The target was a HicA toxin from Actinomycetes, a small protein of the toxin-antitoxin type; the chain used may be a single domain of it. The binder was a nanobody, a single antibody domain that reaches its target mainly through three loops, CDR1, CDR2 and CDR3. Both chains are numbered sequentially from their first residue. Structures and outcomes alike were computed, from modelled complexes and the quality of their interfaces; nothing was measured.

Target: MPPRHPNKEIREVLKEAEEQGWRVEPPKGRYWSIWCPCEDRHKSTIKISPSNPNYVRELRKKLNRETCWKEVS

Starting binder: QVQLQESGGGLVQAGGSLRLSCKASGIPFSTYGTTWYRQAPGKERELVALIGLSGTARTVDSVKGRFTISRDNVQNTVYLEMNNLKPEDTAVYYCNAANYYDRGNYWGQGTQVTVSS

Computed backbone of the complex, before any changes:
Amino acid sequence: MPPRHPNKEIREVLKEAEEQGWRVEPPKGRYWSIWCPCEDRHKSTIKISPSNPNYVRELRKKLNRETCWKEVS
Amino acid sequence: QVQLQESGGGLVQAGGSLRLSCKASGIPFSTYGTTWYRQAPGKERELVALIGLSGTARTVDSVKGRFTISRDNVQNTVYLEMNNLKPEDTAVYYCNAANYYDRGNYWGQGTQVTVSS
């Protein structure tokens, strides 16, 4: 079973993806999969239970740099 | 055939207000993530505001408290209300609508906003 209390910050990223039109797939194994609506159709994977406390910050930087992610605070 | 058309831009003095509209045909905005961007001459296009599928509105820090994004599903139109405009808000404003399942990523042609001092 994945961690009993999934990272709230991970859930916020997943919700933001849905709100901006990405496809969000349920986890297969230890990762969520999300798919960009842009013509390049970027795929990103997101750990269900990251151990690194900086994971979400680095994830958002990667999404913004490598995909059509729309970062709005 | 999908079209997004922005309107409502123009010349306004600093401190003034404008309301931009983005009207869609061929898609319902209610199932798209919709975003306003702006681009000043010689600069990269930058995000301004997003309204999500659920209607949750967000704005970037530089316009927070001054700009409001909203959606009217009956008129199939997304708005950007711009108050207390500053010269640095001068740009061409574009709307974008995106949805993975429709394979949709649509842009309007833009509307010019010019804020004079």

The site on the target ran from the end of a helix (E16, E18, E19, Q20) into a loop (G21, W22, R23), across W35 on a strand, and along a second loop (C36, P37, C38, E39, R41). The tail of the chain (C68, K70, E71, V72, S73) closed it off. It therefore mixed acidic residues, basic residues and exposed aromatic or nonpolar surface.

In the starting model, CDR2 lay on the helix end, where L53 and S54 hydrogen-bonded to E19 and R58 formed a salt bridge with E16. T35 of CDR1 and N96 of CDR3 hydrogen-bonded to K70. Y100 of CDR3 paired backbone to backbone with G21 and lay against W22, R23, W35, P37 and R41. This design was the first reference.

Step 1: positions 35, 59 and 99

The mutations were T to E at position 35 (CDR1), T to E at position 59 (CDR2) and N to F at position 99 (CDR3). Judged against the reference, the triple variant's predicted hold on the target was far looser, and the reference stayed. T35 had bonded to target K70, while T59 and N99 had only grazed the target. The model gave no trustworthy placement for the variant, so its contacts cannot be read. Charge does not explain the result, since E35 could in principle have attracted K70.

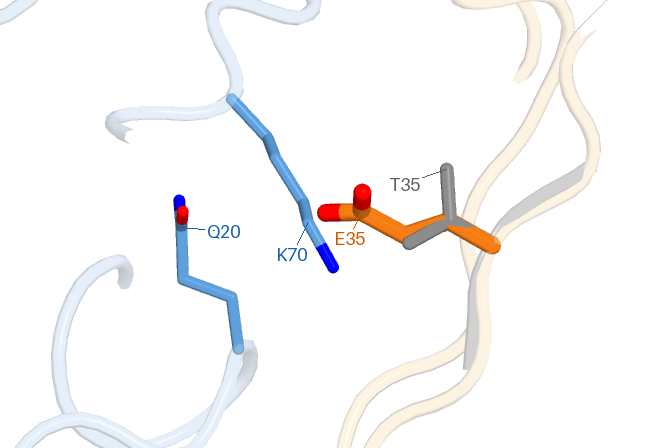
T to E at position 35, laid onto the earlier pose near target Q20 and K70, with the old side chain gray, the new one orange and the target blue. In every panel, a dashed line is a polar contact in that particular model; some don't hold up in repeat predictions, and the text doesn't count them.

Step 2: position 53

The mutation was L to I at position 53, in CDR2. Its entry lists a favorable predicted effect on binding, and the variant became the reference. The backbone of residue 53 kept its hydrogen bonds with target E19. The side chain lost its contact with E19, and neighboring L50 lost its contact with Q20. Since the modelled contacts shrank, they do not explain the gain; leucine and isoleucine differ only in shape.

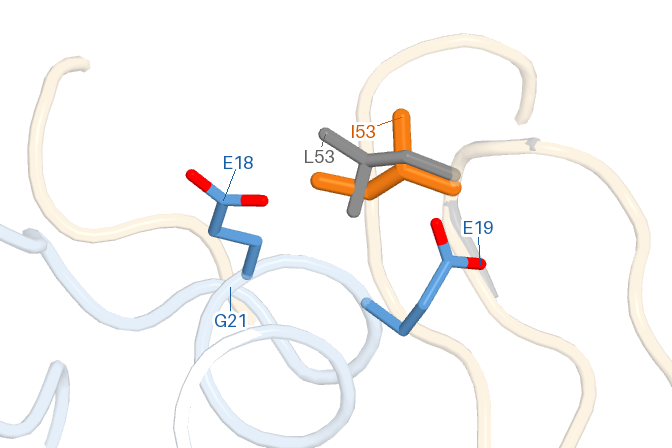
L to I at position 53, beside target E18, E19 and G21.

Step 3: positions 33, 53 and 99

The mutations were G to N at position 33, I to D at position 53 and N to E at position 99. Together they were predicted to hurt binding badly, and the reference stayed. G33 and N99 had made only marginal contact, while I53 had held E19 through its backbone. The variant had no reliable pose. One plausible contribution is that D53 placed a negative charge beside the acidic E18 and E19, though the three mutations were not separated.

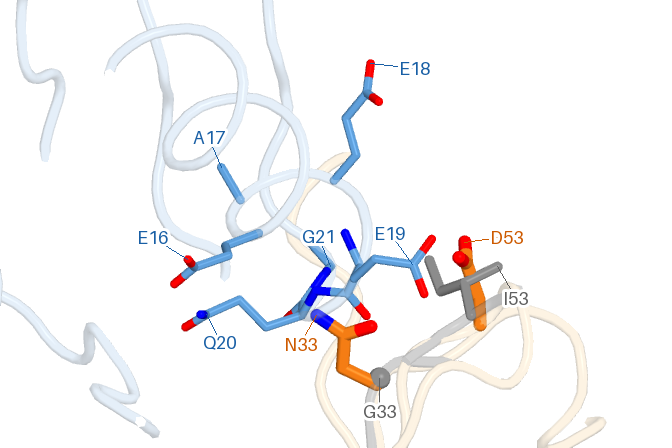
I to D at position 53 and G to N at position 33, laid onto the earlier pose near target E16 to G21.

Step 4: positions 98, 100, 101 and 103

The mutations, all in CDR3, were A to F at position 98, Y to L at position 100, Y to L at position 101 and R to Y at position 103. Introducing them into the binder sharply decreased its predicted affinity for the target, and the reference stayed. A98 had touched P37, Y100 had covered the W22 to R41 surface, Y101 had touched R23, and R103 had lain against R41 despite their like charges. No dependable pose emerged. Losing the aromatic, polar side chain of Y100 may have mattered, but the set cannot be untangled.

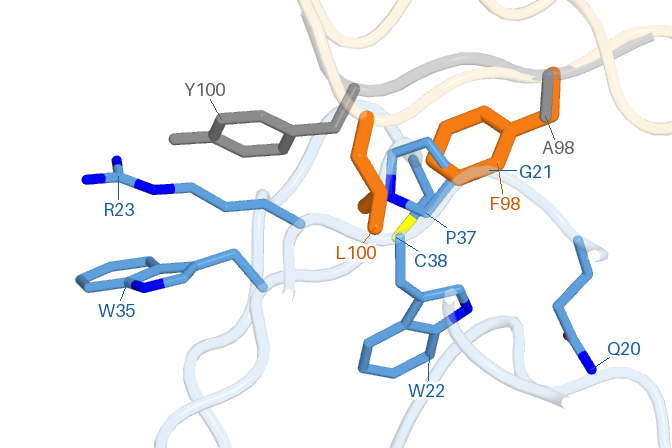
Y to L at position 100 and A to F at position 98, laid onto the earlier pose near target Q20 to R23, W35, P37 and C38.

Step 5: positions 33, 98 and 104

The mutations were G to L at position 33, A to E at position 98 and G to A at position 104. With them in place, binding was expected to decrease greatly relative to the reference, which stayed. L33 gained contact with Q20 and K70, and E98 formed a salt bridge with K70 in place of its contact with P37. The whole pose shifted, however, and T35 lost its hydrogen bond to K70. The new contacts were probably bought by disturbing the old arrangement.

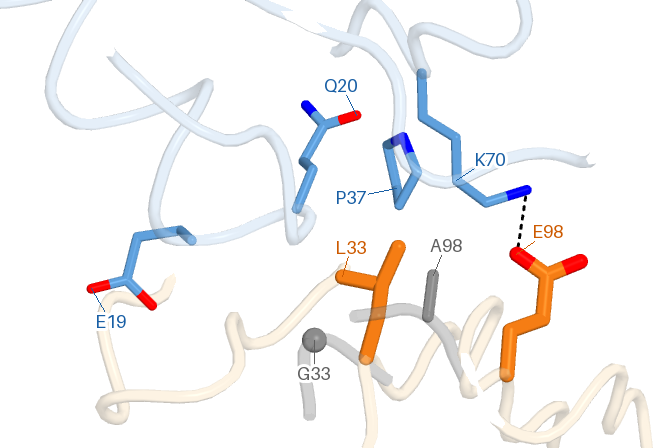
G to L at position 33 and A to E at position 98, near target E19, Q20, P37 and K70.

Step 6: position 33

The mutation was G to T at position 33, in CDR1. Judged against the reference, the variant's predicted hold on the target was far looser, and the reference stayed. G33 had only brushed E19 and Q20. The T33 side chain hydrogen-bonded to the backbone of E19 and lay against Q20, while Y37 lost its contact with K70. The added contacts do not explain so large a loss; the extra bulk may have been poorly tolerated.

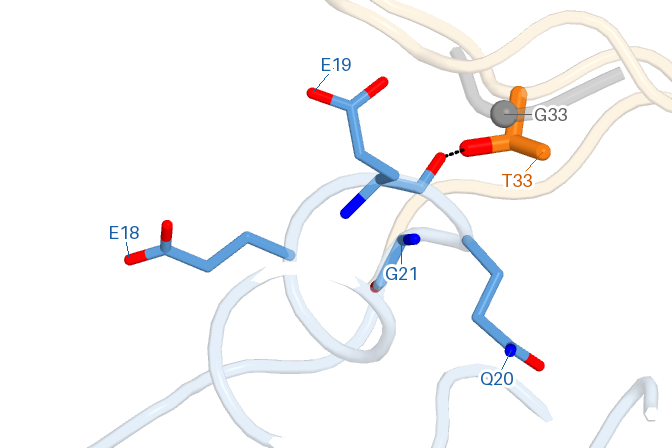
G to T at position 33, near target E18, E19, Q20 and G21.

Step 7: positions 33, 59, 104 and 105

The mutations were G to A at position 33, T to E at position 59, G to R at position 104 and N to D at position 105. The entry for this set lists a favorable predicted effect on binding, and the variant became the reference. A33 now touched Q20, R104 lay along E39, and D105 rested on C38. D61, itself unchanged, gained a backbone pairing with S73, while Y37 lost its contact with K70. The opposite charges of R104 and target E39 offer a plausible reason, but no single mutation can be credited.

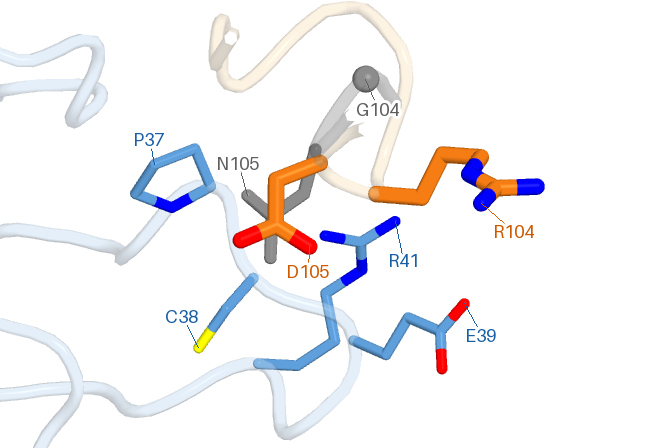
N to D at position 105 and G to R at position 104, near target P37, C38, E39 and R41.

Step 8: positions 54, 100 and 102

The mutations were S to A at position 54, Y to P at position 100 and D to E at position 102. Together they were predicted to hurt binding, and the reference stayed. A54 kept the backbone hydrogen bond to E19 but lost the one made by the serine side chain. P100 lost the pairing with G21 and the contacts with W22, W35 and P37, keeping R23 and touching G21. The smaller, non-aromatic P100 probably covered this surface less well.

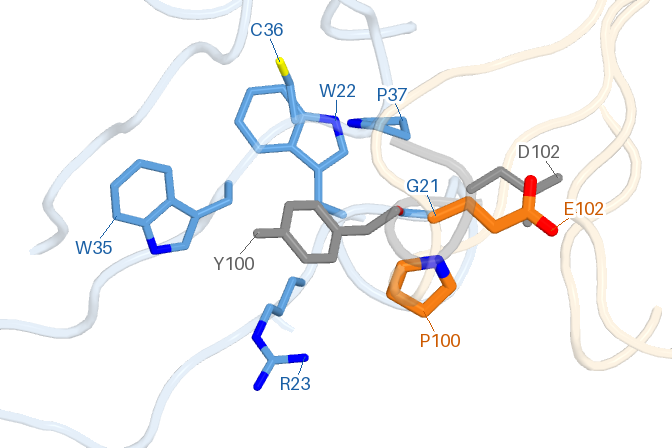
Y to P at position 100 and D to E at position 102, near target G21, W22, R23, W35, C36 and P37.

Step 9: positions 33, 98, 99 and 100

The mutations were A to L at position 33, A to M at position 98, N to E at position 99 and Y to F at position 100. Introducing them sharply decreased the binder's predicted affinity for the target, and the reference stayed. A33 had touched Q20, A98 had touched P37, and Y100 had spanned G21 to P37. The variant could not be placed reliably. F100 kept the aromatic ring and lost only the hydroxyl, so bulk at 33 and 98 is an equally plausible cause.

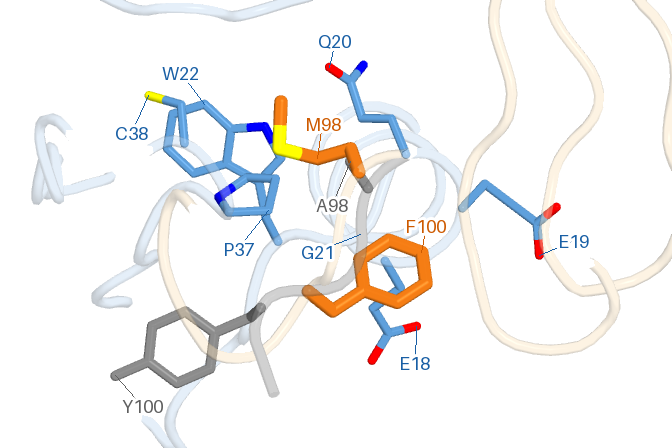
Y to F at position 100 and A to M at position 98, laid onto the earlier pose near target E18 to W22, P37 and C38.

Step 10: position 33

The mutation was A to T at position 33. With it in place, binding was expected to decrease greatly relative to the reference, which stayed. T33 kept the contact with Q20 and its side chain hydrogen-bonded to the backbone of E19 and G21, yet D61 lost its pairing with S73. As with the earlier threonine, more hydrogen bonds did not mean better predicted binding, which suggests that a larger, polar side chain suited this spot poorly.

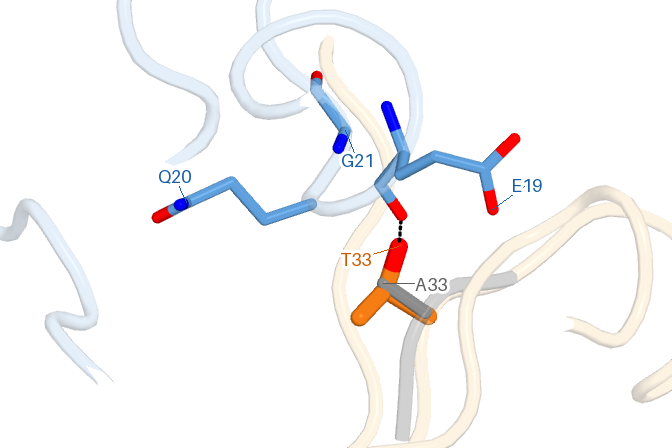
A to T at position 33, near target E19, Q20 and G21.

Step 11: positions 53, 98, 99 and 104

The mutations were I to K at position 53, A to H at position 98, N to F at position 99 and R to I at position 104. Judged against the reference, the variant's predicted hold on the target was far looser, and the reference stayed. I53 had held E19, A98 had touched P37, and R104 had lain along E39. The new pose was too uncertain to interpret. Replacing R104 with a nonpolar residue removed a charge opposite to that of E39, one possible factor among several.

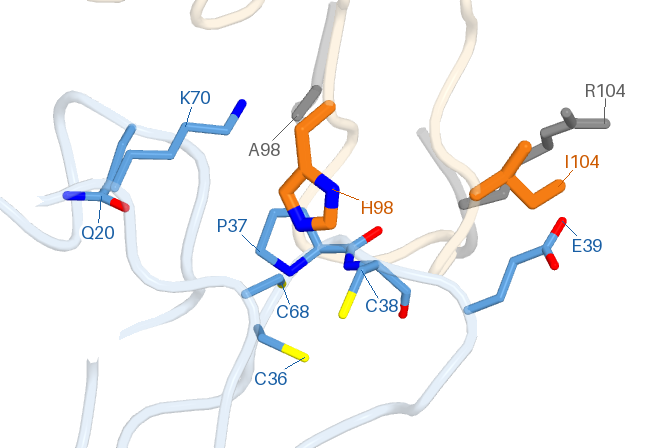
A to H at position 98 and R to I at position 104, laid onto the earlier pose near target Q20, C36 to E39, C68 and K70.

Step 12: positions 33, 100 and 103

The mutations were A to L at position 33, Y to E at position 100 and R to T at position 103. The entry for this set lists a strongly unfavorable predicted effect on binding, and the reference stayed. Y100 had paired with G21 and covered W22, R23, W35 and P37; R103 had sat near the like-charged R41. The variant settled into no credible pose. A charged E100 probably suited the aromatic surface of W22 and W35 poorly, although the other mutations may have contributed.

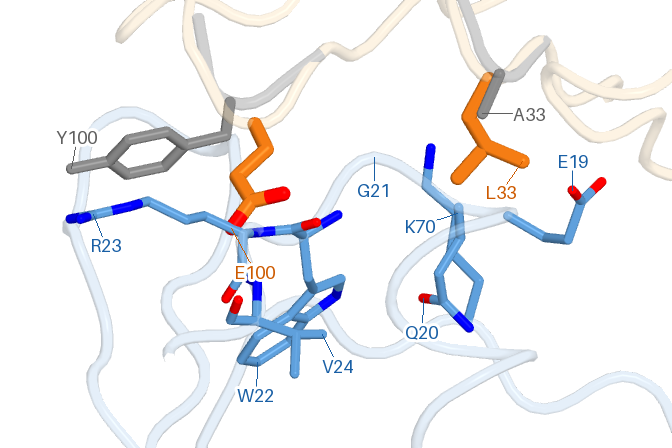
Y to E at position 100 and A to L at position 33, laid onto the earlier pose near target E19 to V24 and K70.

Step 13: position 100

The mutation was Y to I at position 100. It was predicted to hurt binding badly, and the reference stayed. I100 kept the backbone pairing with G21 and the contacts with W22, R23 and W35, but lost P37. Farther away, L47 lost V72, D61 lost its pairing with S73, and D105 lost C38. Because this mutation was tested alone, the predicted loss belongs to it; the missing aromatic ring and hydroxyl are the likely reason.

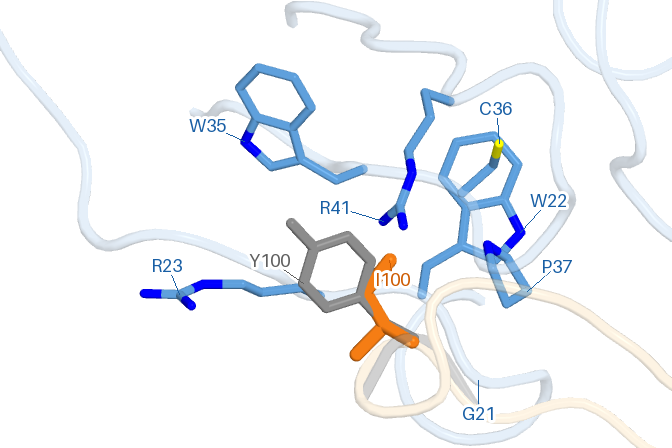
Y to I at position 100, near target G21, W22, R23, W35, C36, P37 and R41.

Step 14: positions 29, 101 and 105

The mutations were F to L at position 29, Y to S at position 101 and D to E at position 105. Introducing them increased the binder's predicted affinity for the target, and the variant became the reference. Positions 29 and 101 had no steady target contact before or after. E105 kept C38 and added a salt bridge with K70, while T35 lost its hydrogen bond to K70 and Y100 lost P37. The new pairing of opposite charges is a plausible reason, though the mutations were not separated.

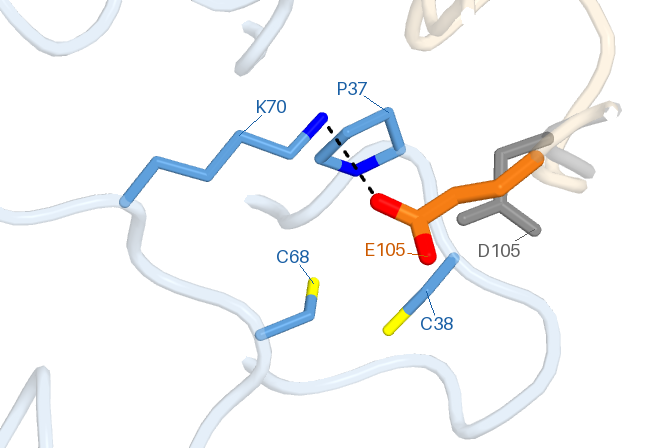
D to E at position 105, near target P37, C38, C68 and K70.

Step 15: positions 96, 99, 103 and 105

The mutations were N to L at position 96, N to R at position 99, R to K at position 103 and E to D at position 105. With them in place, binding was expected to decrease greatly relative to the reference, which stayed. N96 had hydrogen-bonded to K70, and E105 had formed a salt bridge with the same residue. No clear pose was obtained. Nonpolar L96 could not have replaced the side-chain hydrogen bonding of asparagine, which may be part of the cause.

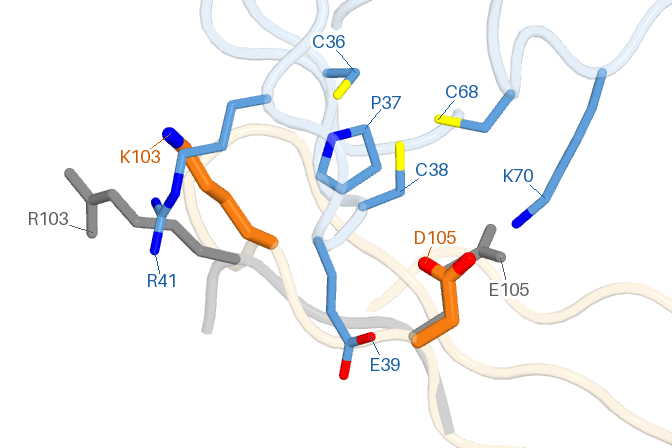
R to K at position 103 and E to D at position 105, laid onto the earlier pose near target C36 to E39, R41, C68 and K70.

Step 16: position 50

The mutation was L to Y at position 50, in CDR2. Judged against the reference, the variant's predicted hold on the target was far looser, and the reference stayed. L50 had lain against K70; Y50 met R23 instead. Elsewhere L47 lost V72, R58 lost its salt bridge with E16, and D61 lost its pairing with S73. The larger tyrosine probably fitted poorly among these neighbors.

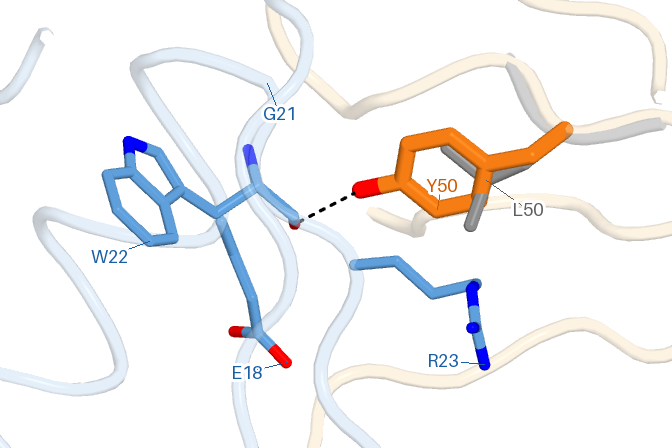
L to Y at position 50, with the old binder laid onto the new pose, near target E18, G21, W22 and R23.

Step 17: positions 33, 55, 58 and 105

The mutations were A to L at position 33, G to D at position 55, R to Q at position 58 and E to D at position 105. The entry for this set lists a strongly unfavorable predicted effect on binding, and the reference stayed. R58 had formed a salt bridge with E16, and its side chain had hydrogen-bonded to the backbone of V72. The model offered no firm pose. Uncharged Q58 could not have kept that salt bridge, a likely but unisolated contribution.

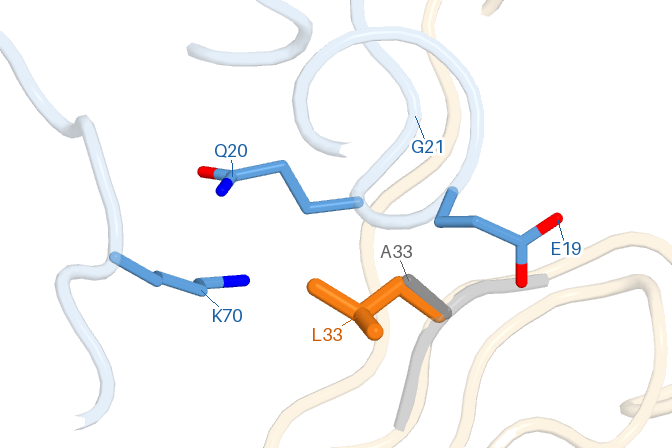
A to L at position 33, laid onto the earlier pose near target E19, Q20, G21 and K70.

Step 18: positions 53, 59, 104 and 105

The mutations were I to L at position 53, E to T at position 59, R to G at position 104 and E to N at position 105. Together they were predicted to hurt binding badly, and the reference stayed. L53 kept the backbone bonds with E19 and regained side-chain contact there, and T35 recovered its hydrogen bond to K70. Against that, G104 lost E39 and its pairing with P37, N105 lost the salt bridge with K70, and D61 lost S73. Removing two charged side chains from CDR3 probably outweighed the gains.

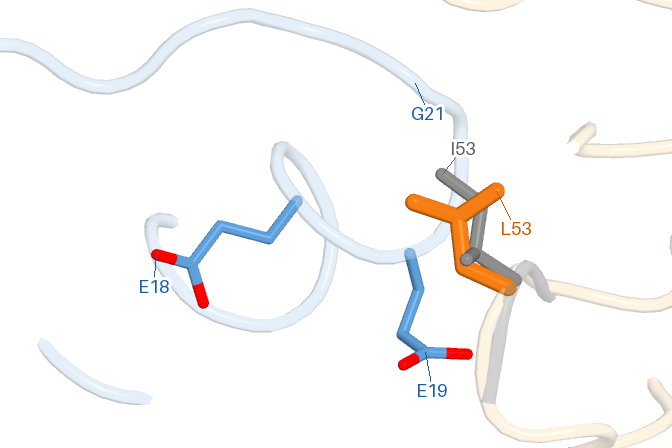
I to L at position 53, near target E18, E19 and G21.

The best design overall was the variant from step 14, predicted to bind far better than the starting binder.

Final binder: QVQLQESGGGLVQAGGSLRLSCKASGIPLSTYATTWYRQAPGKERELVALIGISGTAREVDSVKGRFTISRDNVQNTVYLEMNNLKPEDTAVYYCNAANYSDRREYWGQGTQVTVSS

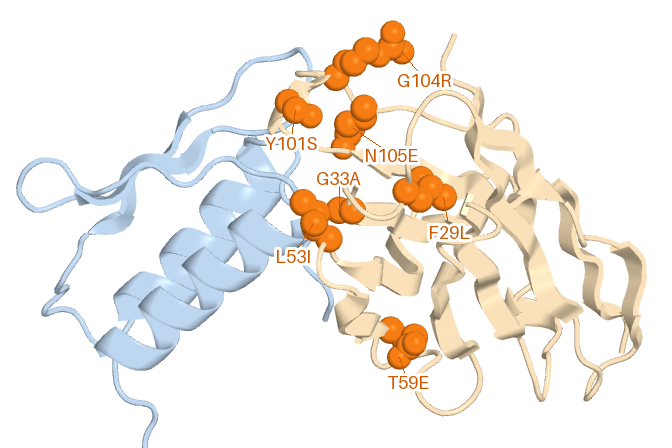
The whole final complex, with the target pale blue, the binder pale orange and the side chains that differ from the start shown as orange spheres.

What this target wants from a binder

The predictions favor a CDR2 that lies on the helix end. Position 53 held E19 through its backbone, and isoleucine was preferred to leucine when tested alone. S54 and R58 suited the acidic E19 and E16, although their replacements were tried only in groups. At position 50, leucine was clearly favored over tyrosine.

At position 33 the predictions favor a very small, nonpolar residue. Threonine did much worse than either glycine or alanine, even with added hydrogen bonds, and the groups carrying leucine or asparagine also fared badly. Alanine arrived in a favorable group, so its own benefit over glycine is unproven.

In CDR3, Y100 was the central residue against G21, R23 and W35. Isoleucine alone was much worse there, and every group that replaced this tyrosine lost ground. A98 is best left small, since every group that enlarged it did poorly. The predictions also favor a positive residue at 104 facing E39 and a glutamate at 105 facing K70, with N96 kept as a polar partner for K70. These three lessons rest on grouped mutations and remain tentative.

What to avoid is bulk at 33 or 50 and loss of the tyrosine at 100. A new hydrogen bond or salt bridge should not be trusted by itself: several variants gained one and were still predicted to bind far less well.